Scientist: The target is a transposase IS111A/IS1328/IS1533 N-terminal domain-containing protein from Planctomycetia, possibly just one domain of it: MEFTMSARSDAACFVGIDLHKDTLTACTIAAKGGEITYRKIACVAREKVREFLANLPRPSVVAIETVGFYRWLWTEAELVVDQVLLADARGA

The starting binder is a nanobody, numbered sequentially along its chain: DVQLQESGGGLVQAGGSLRLSCAASGSSSRFLMMGWWRQAPGKEREFVARIIGEGRTNLADSVKGRFTISIDSAENTLALQMNRLKPEDTAVYYCFAFSSGAYWGQGTQVTVSS

Predicted starting complex, target first:
């Protein structure tokens, strides 16, 4: 088991974004109570992606898969979330 | 991709102990968190314990003082030590790993008899 990525200790939620060709799937985990929710958003729906990121409980930690064309998502997340982590590429 | 395999479940009398293990294949990746959730029949899946970052742990109130979560460096596995088990702990226990994706094991049954 390799060490985990370092996340800020005061996070209210953690989000993992699994990026595919046409869609992304966001898994949001509450820092308290362990609630897990999923949301699927079309990659072309940039306003919906921005709305999702902007409405996250704060402080928010978002991890983004570094495979495919991920840089647009990284750019969007850096504007609004409290910590962005880039996950190593893991087989697409 | 990441595949998670749980082991260590079984039948135990109340007051007993069990140790669950979770091995990850494809384990070259780093995780933001790893943990255990459980689901009893007819109930929603609920949080049990997690390790975040370099080792910070959180446990559900219902298991604090009884359960311990750790990374077993010798076996390279996530472990859940469950002591002073109660019938209410009966559930399928799922290993969970989280990074840019969420990965779930298939679950291991824990049954605690009175």
């Amino acid at each position: 088991m390799e060490f985990t990525m370092s996340a800020r200790s005061d996070a209210a939620c953690f989000v993992g974004i699994d990026l595919h060709k046409d869609t992304l799937t966001a898994c949001t985990i509450a820092a308290k109570g362990g609630e897990i929710t999923y949301r699927k958003i079309a990659c072309v729906a940039r306003e919906k992606v921005r709305e999702f990121l902007a409405n996250l409980p704060r402080p928010s930690v978002v991890a983004i898969e570094t495979v495919g064309f991920y840089r647009w998502l990284w750019t969007e997340a850096e504007l609004v979330v409290d910590q962005v982590l880039l996950a190593d590429a893991r087989g697409a | 991709d990441v595949q998670l395999q749980e082991s260590g479940g079984g039948l135990v009398q109340a007051g007993g102990s069990l140790r669950l293990s979770c091995a990850a294949s494809g384990s070259s990746s780093r995780f933001l968190m790893m943990g255990w959730w459980r689901q009893a029949p007819g109930k929603e899946r609920e949080f049990v314990a997690r390790i975040i970052g370099e080792g910070r742990t959180n446990l559900a109130d219902s298991v604090k003082g009884r359960f311990t979560i750790s990374i077993d460096s010798a076996e390279n596995t996530l472990a859940l030590q469950m002591n002073r088990l109660k019938p209410e702990d009966t559930a399928v226990y799922y290993c969970f790993a989280f990074s840019s994706g969420a990965y779930w094991g298939q679950g291991t049954q824990v049954t605690v008899s009175s």

What does the site look like?

Colleague: Every structure and binding effect here is computed, not measured. The binder's CDR3 and framework cover a largely hydrophobic surface on the target's strands, including F14, C27, I29 and I36. CDR1 and CDR2 also meet the target's N-terminal segment, from M1 to S9.

Scientist: In what direction, if any, would the binder mutation F98->L move binding?

Colleague: Upward, by prediction. This CDR3 residue still rests on target F14, G16, C27 and I29, giving up V15. Binder R30 loses its salt bridge to target D88, but binder L32 and A102 reach target V61 and Y38, respectively. A smaller hydrophobic side chain may let its neighbors settle closer. This variant becomes the incumbent, the best design so far and the base for further mutations.

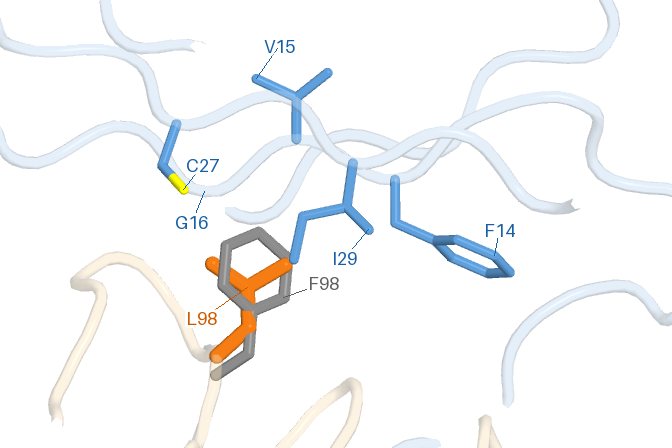
F98->L beside target F14, V15, G16, C27 and I29, with the old side chain gray, the new one orange and target residues blue. Each close-up shows one of several predicted models, with close polar atoms joined by dashes; the text goes by what most predictions agree on, which may be fewer bonds.

Scientist: If the I52->F variant were made, would it lose grip?

Colleague: No, its predicted grip stays about the same. Either side chain at this CDR2 position leans on target F14, so the ring finds no new partner. The incumbent stays.

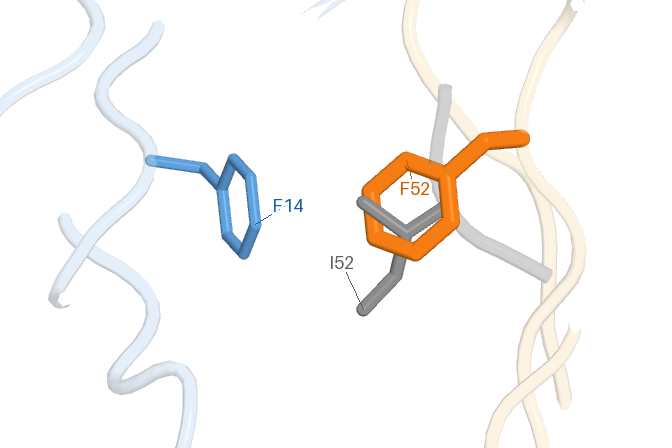
I52->F beside target F14.

Scientist: Does S100->F reduce how well the binder holds on?

Colleague: Yes, the modelled hold is reduced. This CDR3 residue keeps its backbone hydrogen bonds to target I17 and D18, still touches I64 and E65, and adds A87. Those contacts don't explain the loss, though a bulky ring may sit poorly beside the acidic residues. It is dropped.

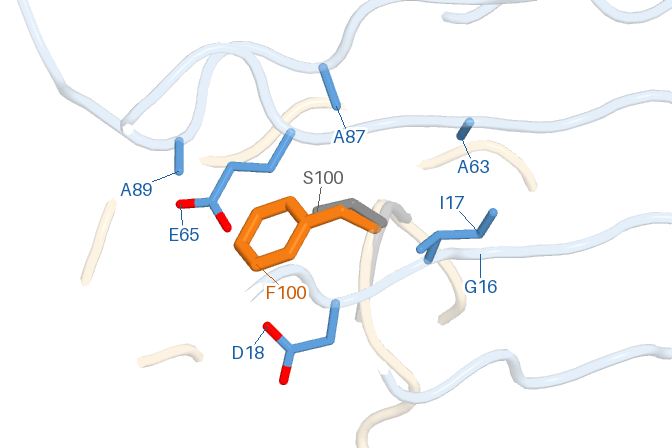
S100->F near target I17, D18, E65 and A87.

Scientist: Which way would L32->P + R50->K + S99->Y move binding?

Colleague: Downward, in the prediction. In CDR1, proline trades target M5 and V61 for L85 while keeping F14. In CDR2, lysine preserves arginine's hydrogen bonds to the target backbone at A30, A31 and G33. In CDR3, tyrosine reaches target A87 and D88, while neighboring L98 loses target I29. No single mutation can be blamed, and none is kept.

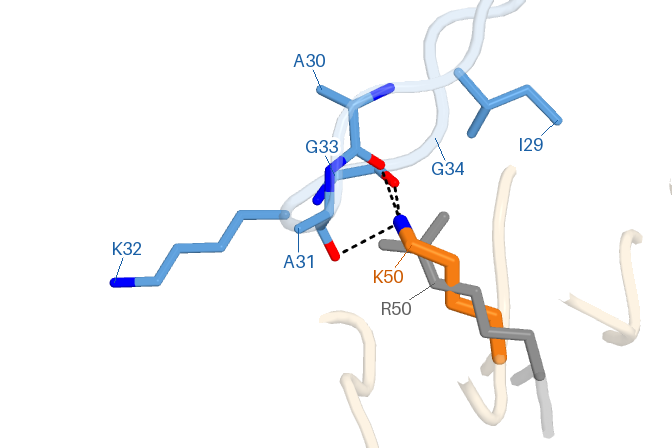
R50->K near target A30, A31 and G33.

Scientist: Would an I52->W variant lose grip?

Colleague: Yes, its grip is expected to loosen. Tryptophan still touches target F14, but binder L32 and M33 both lose contact with that residue. Since phenylalanine is tolerated, the larger indole probably crosses a size limit and crowds its neighbors. Isoleucine stays.

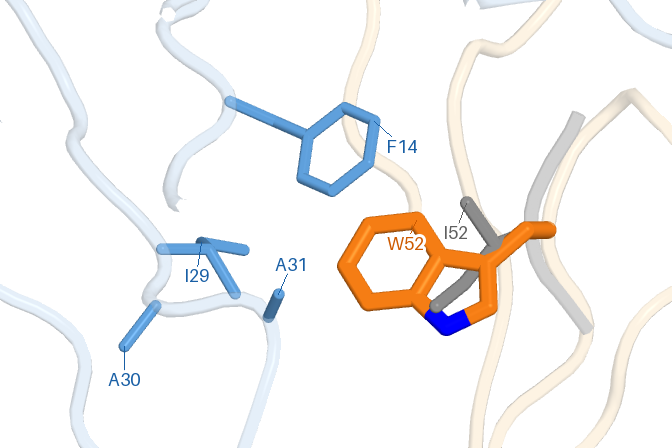
I52->W near target F14, I29 and A31.

Scientist: Does M34->V weaken the hold?

Colleague: No, the computed hold becomes firmer. Methionine at this CDR1 position touches target F3, whereas valine touches both F3 and M5. The binder's framework joins in, with V2 meeting target M1, and L4 and A24 meeting F3. The shorter side chain plausibly makes room for the target's hydrophobic N-terminus. This is the new incumbent.

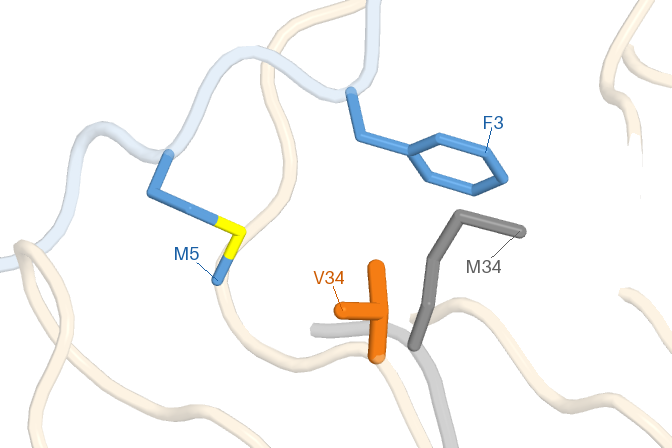
M34->V beside target F3 and M5.

Scientist: Where would I52->T + E54->D + G101->R take binding?

Colleague: Upward, the prediction says. Threonine keeps target F14 but releases A31, and position 54 in CDR2 goes from grazing target A7 to no lasting contact. In CDR3, arginine replaces an unengaged glycine, forming salt bridges with target D18 and E65 and touching A89. Binder F31 and L32 also gain hydrogen bonds to target S6 and A7. A positive charge suits that acidic patch, but the credit belongs to the combination, which becomes the incumbent.

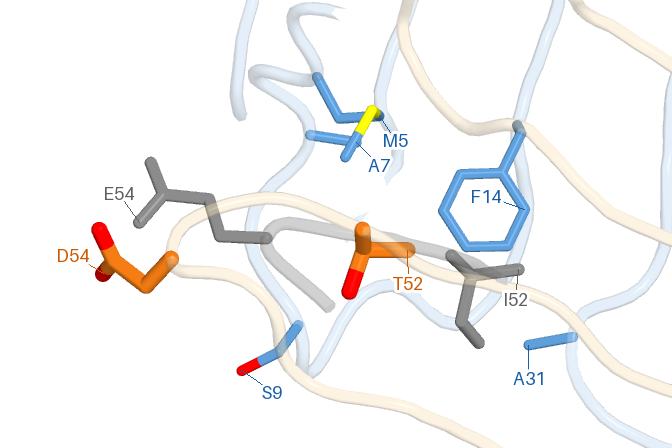
I52->T + E54->D near target A7, S9, F14 and A31.

Scientist: Would the R30->L + F96->S + L98->N variant lose grip?

Colleague: Yes, its predicted grip loosens greatly. Leucine in CDR1 keeps target L85 and adds A87, but lacks arginine's hydrogen bond to the L86 backbone. In CDR3, S96 lets go of target I29, and N98 moves from F14 to I29. CDR1 also loses hydrogen bonds to target S6 and A7. Polar side chains against a hydrophobic surface are a likely cost, though not isolated here. All are discarded.

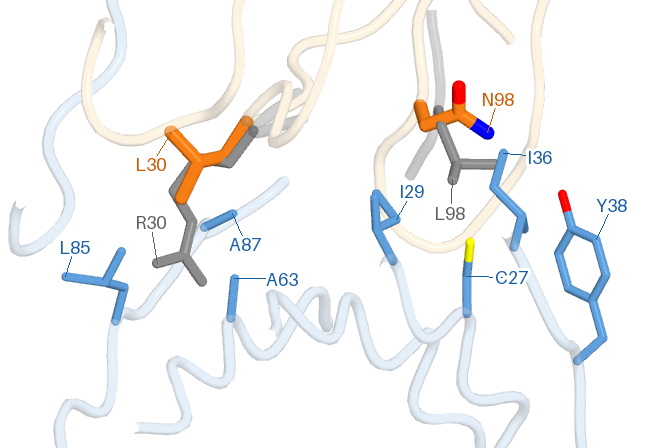
R30->L + L98->N near target C27, I29, L85 and A87, with the old binder laid onto the new pose.

Scientist: Does F31->M reduce the hold?

Colleague: Yes, in the model it does. This CDR1 residue still pairs its backbone with target T4 and S6, but methionine loses the ring's contacts with M1 and F3. Binder L32 also slips off target V61 and V62. A flat, rigid ring seems to support the N-terminal segment better than a flexible chain. Phenylalanine stays.

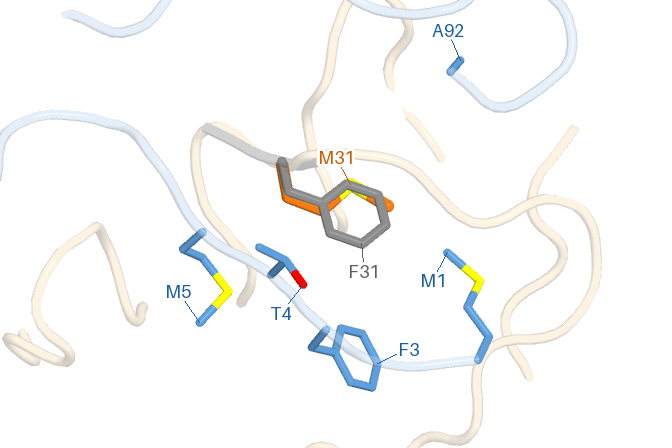
F31->M near target M1, F3 and T4.

Scientist: In what direction, if any, would R101->K move binding?

Colleague: Neither way; predicted binding stays about level. Lysine still touches target D18, but loses A89 and the salt bridges to D18 and E65. Those bridges therefore seem dispensable, although the positive charge may still help. The incumbent keeps arginine.

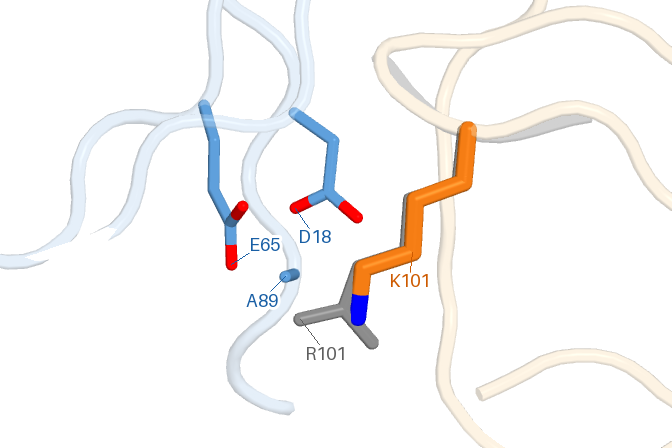
R101->K near target D18, E65 and A89.

Scientist: If R30->T + T52->L + R56->S were made, would the grip suffer?

Colleague: No, the computed grip is much the same. T30 keeps target L85 and adds T4, without the hydrogen bond to L86. L52 keeps target F14 and adds S9, while S56 in CDR2 only brushes S9, where arginine makes a hydrogen bond. These positions may be permissive, or the effects may cancel. The incumbent stands.

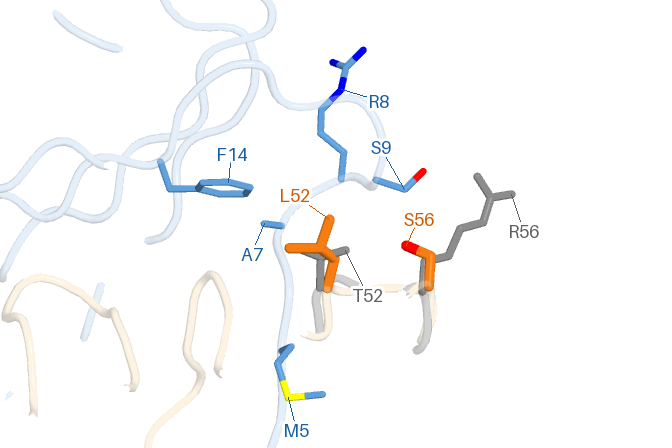
T52->L + R56->S near target S9 and F14.

Scientist: Does G53->L lessen the hold?

Colleague: No, the modelled hold is essentially unaffected. The backbone hydrogen bond from this CDR2 position to target A7 survives, and leucine adds contact with S6 and R8. Those polar partners probably offer it little, and binder L32 loses target V62. Glycine stays.

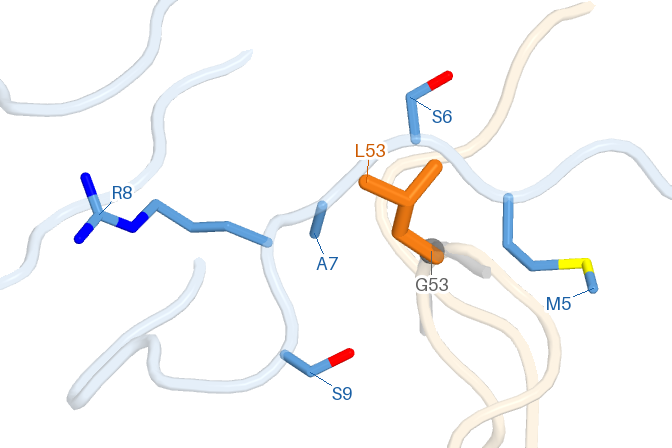
G53->L near target S6, A7 and R8.

Scientist: What would S27->Y + S29->F + S99->E do to binding?

Colleague: Send it sharply downward, by prediction. These serines hardly touch the target. In CDR1, Y27 grazes target R90 and F29 rests against it, while E99 in CDR3 forms a salt bridge with it and touches A87. But the pose shifts, and binder V2, A24 and R30 lose target M1, F3 and L85, respectively. Engaging R90 may come at the expense of the existing fit. None is carried forward.

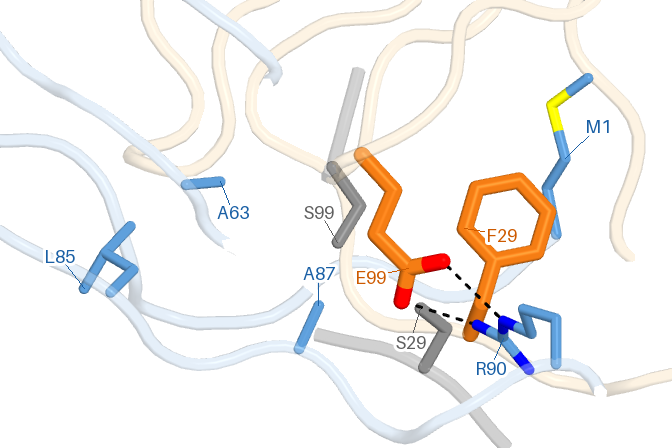
S29->F + S99->E near target M1, A87 and R90.

Scientist: Would an F31->Y variant lose grip?

Colleague: Yes, its grip is predicted to loosen a great deal. Tyrosine keeps the backbone pairing with target T4 and S6 and still touches F3, but exchanges M1 for M5. Binder V2 loses target M1 too, and binder L32 loses its hydrogen bond to target A7. The added hydroxyl may be hard to accommodate in this hydrophobic cluster, so an aromatic ring alone seems insufficient. Phenylalanine remains.

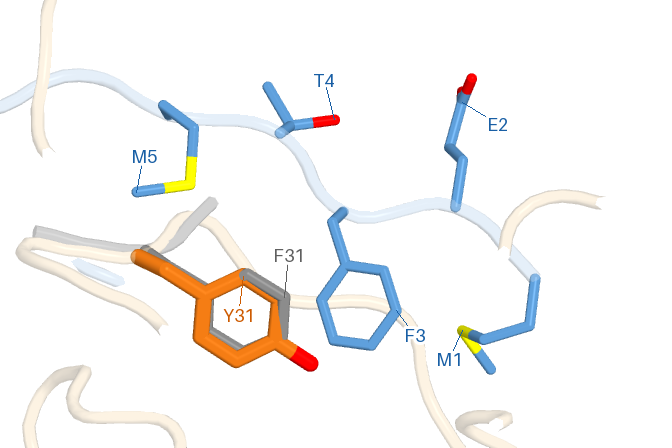
F31->Y near target M1, F3 and M5.

Scientist: Does T52->S + R101->K + A102->V reduce the hold?

Colleague: Yes, the computed hold is greatly reduced. Serine keeps target F14, and lysine touches D18 and bridges to E65. In CDR3, valine presses on target C27, which alanine only skims. Farther off, binder V2 and F31 lose target M1. Because R101->K is neutral alone, suspicion falls on the other mutations or the combination. The incumbent is unchanged.

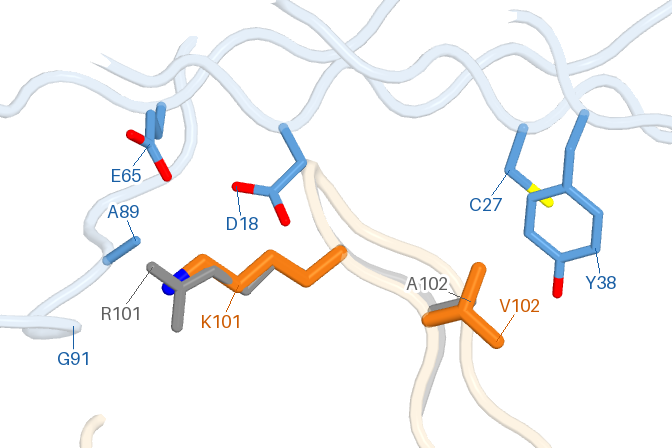
R101->K + A102->V near target D18, C27, Y38 and E65.

Scientist: Which way would R30->D move binding?

Colleague: It stays roughly put in the prediction. Aspartate only brushes target T4 and L85 and loses the hydrogen bond to the L86 backbone. Even reversing the charge is tolerated, suggesting that this side chain contributes little. Arginine stays.

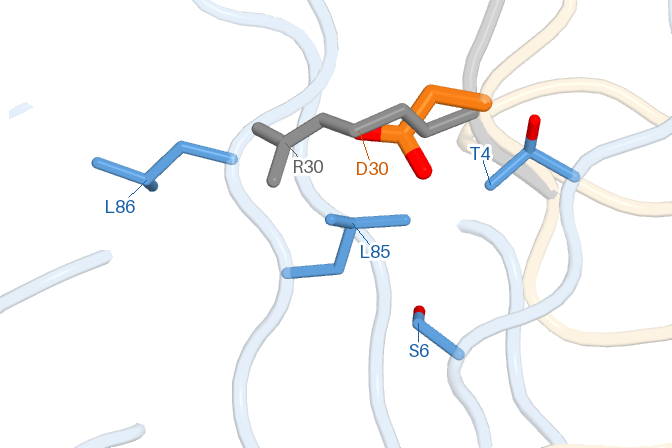
R30->D near target T4, L85 and L86.

Scientist: Would A102->V on its own cost the binder its grip?

Colleague: Yes, the expected grip is far looser. Valine makes closer contact with target C27, yet binder F31 and L32 lose hydrogen bonds to target S6 and A7. The branched side chain may act as a wedge, disturbing the interface some distance away. This mutation could by itself account for the drop in the earlier variant containing it. Alanine stays.

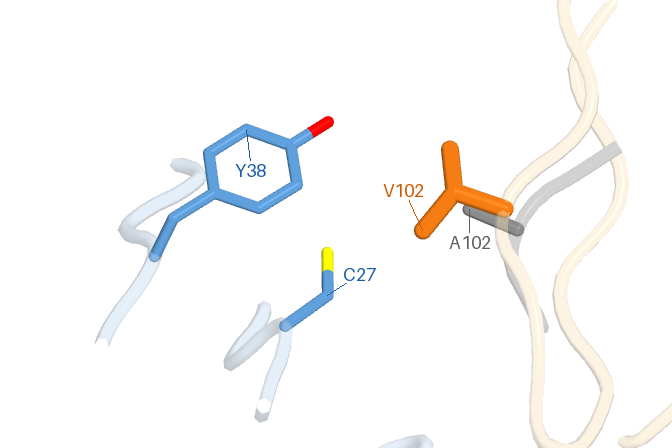
A102->V beside target C27 and Y38.

Scientist: Does L32->R reduce the hold?

Colleague: Yes, the predicted hold falls steeply. Leucine nestles among target A7, V61, V62, A63 and L85, with a backbone hydrogen bond to A7. Arginine retains only L85. A long, charged side chain presumably cannot settle into that hydrophobic pocket. Leucine is retained.

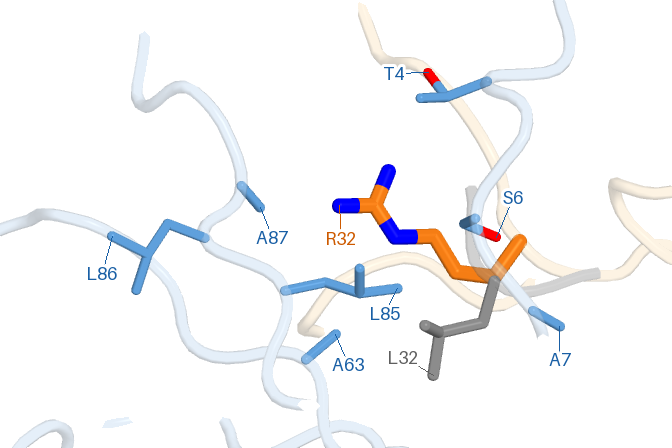
L32->R near target A7, A63 and L85.

Scientist: In what direction would G26->A + T52->S + S100->G move binding?

Colleague: Downward, as modelled. Position 26 in CDR1 loses its faint contact with target M1, and S52 keeps F14. G100 preserves the backbone bonds to target I17 and D18 but no longer touches I64 or E65. Lost contact and added flexibility there could matter, though the causes can't be separated. The incumbent holds.

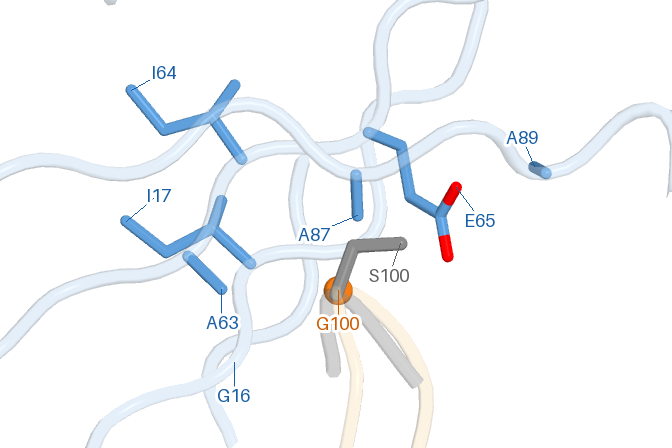
S100->G near target I17, I64 and E65.

Scientist: Which design is best overall?

Colleague: The incumbent with M34->V + I52->T + E54->D + F98->L + G101->R. Its interface is confidently modelled, and it is predicted to bind far better than the start. Its sequence is: DVQLQESGGGLVQAGGSLRLSCAASGSSSRFLMVGWWRQAPGKEREFVARITGDGRTNLADSVKGRFTISIDSAENTLALQMNRLKPEDTAVYYCFALSSRAYWGQGTQVTVSS

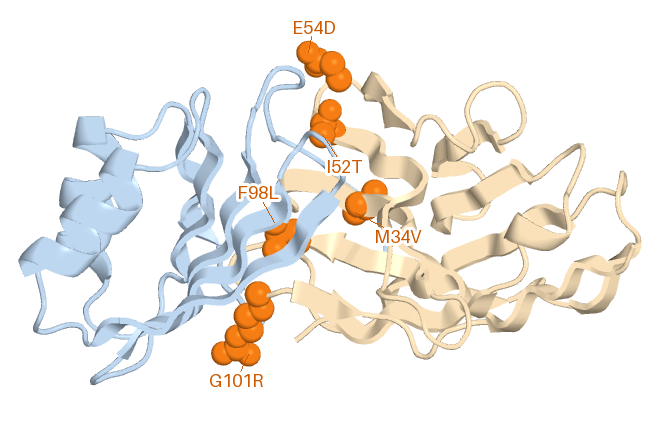
The final complex, with the target pale blue, the binder pale orange and side chains that differ from the start as orange spheres.

Scientist: So what does this target want from a binder?

Colleague: The predictions favor well-fitted hydrophobic side chains. In CDR1, that means F31 and a compact V34 against the target's N-terminal M1, F3 and M5, and L32 in the pocket around target V61 and L85. Backbone hydrogen bonds to target T4, S6 and A7 accompany that fit.

Over target F14 and I29, they favor leucine at binder position 98 and probably a hydrophobic residue at 96. Binder S100 and A102 are best left small, with S100 pairing its backbone with target I17 and D18. Arginine or lysine at binder 101 fits beside the target's acidic D18 and E65, though its separate benefit is unproven. Binder positions 30, 52 and 53 allow some variation.

The predictions argue against methionine or tyrosine at 31, arginine at 32, tryptophan at 52, phenylalanine at 100 and valine at 102. An extra local contact is no gain if it unsettles the rest of the interface.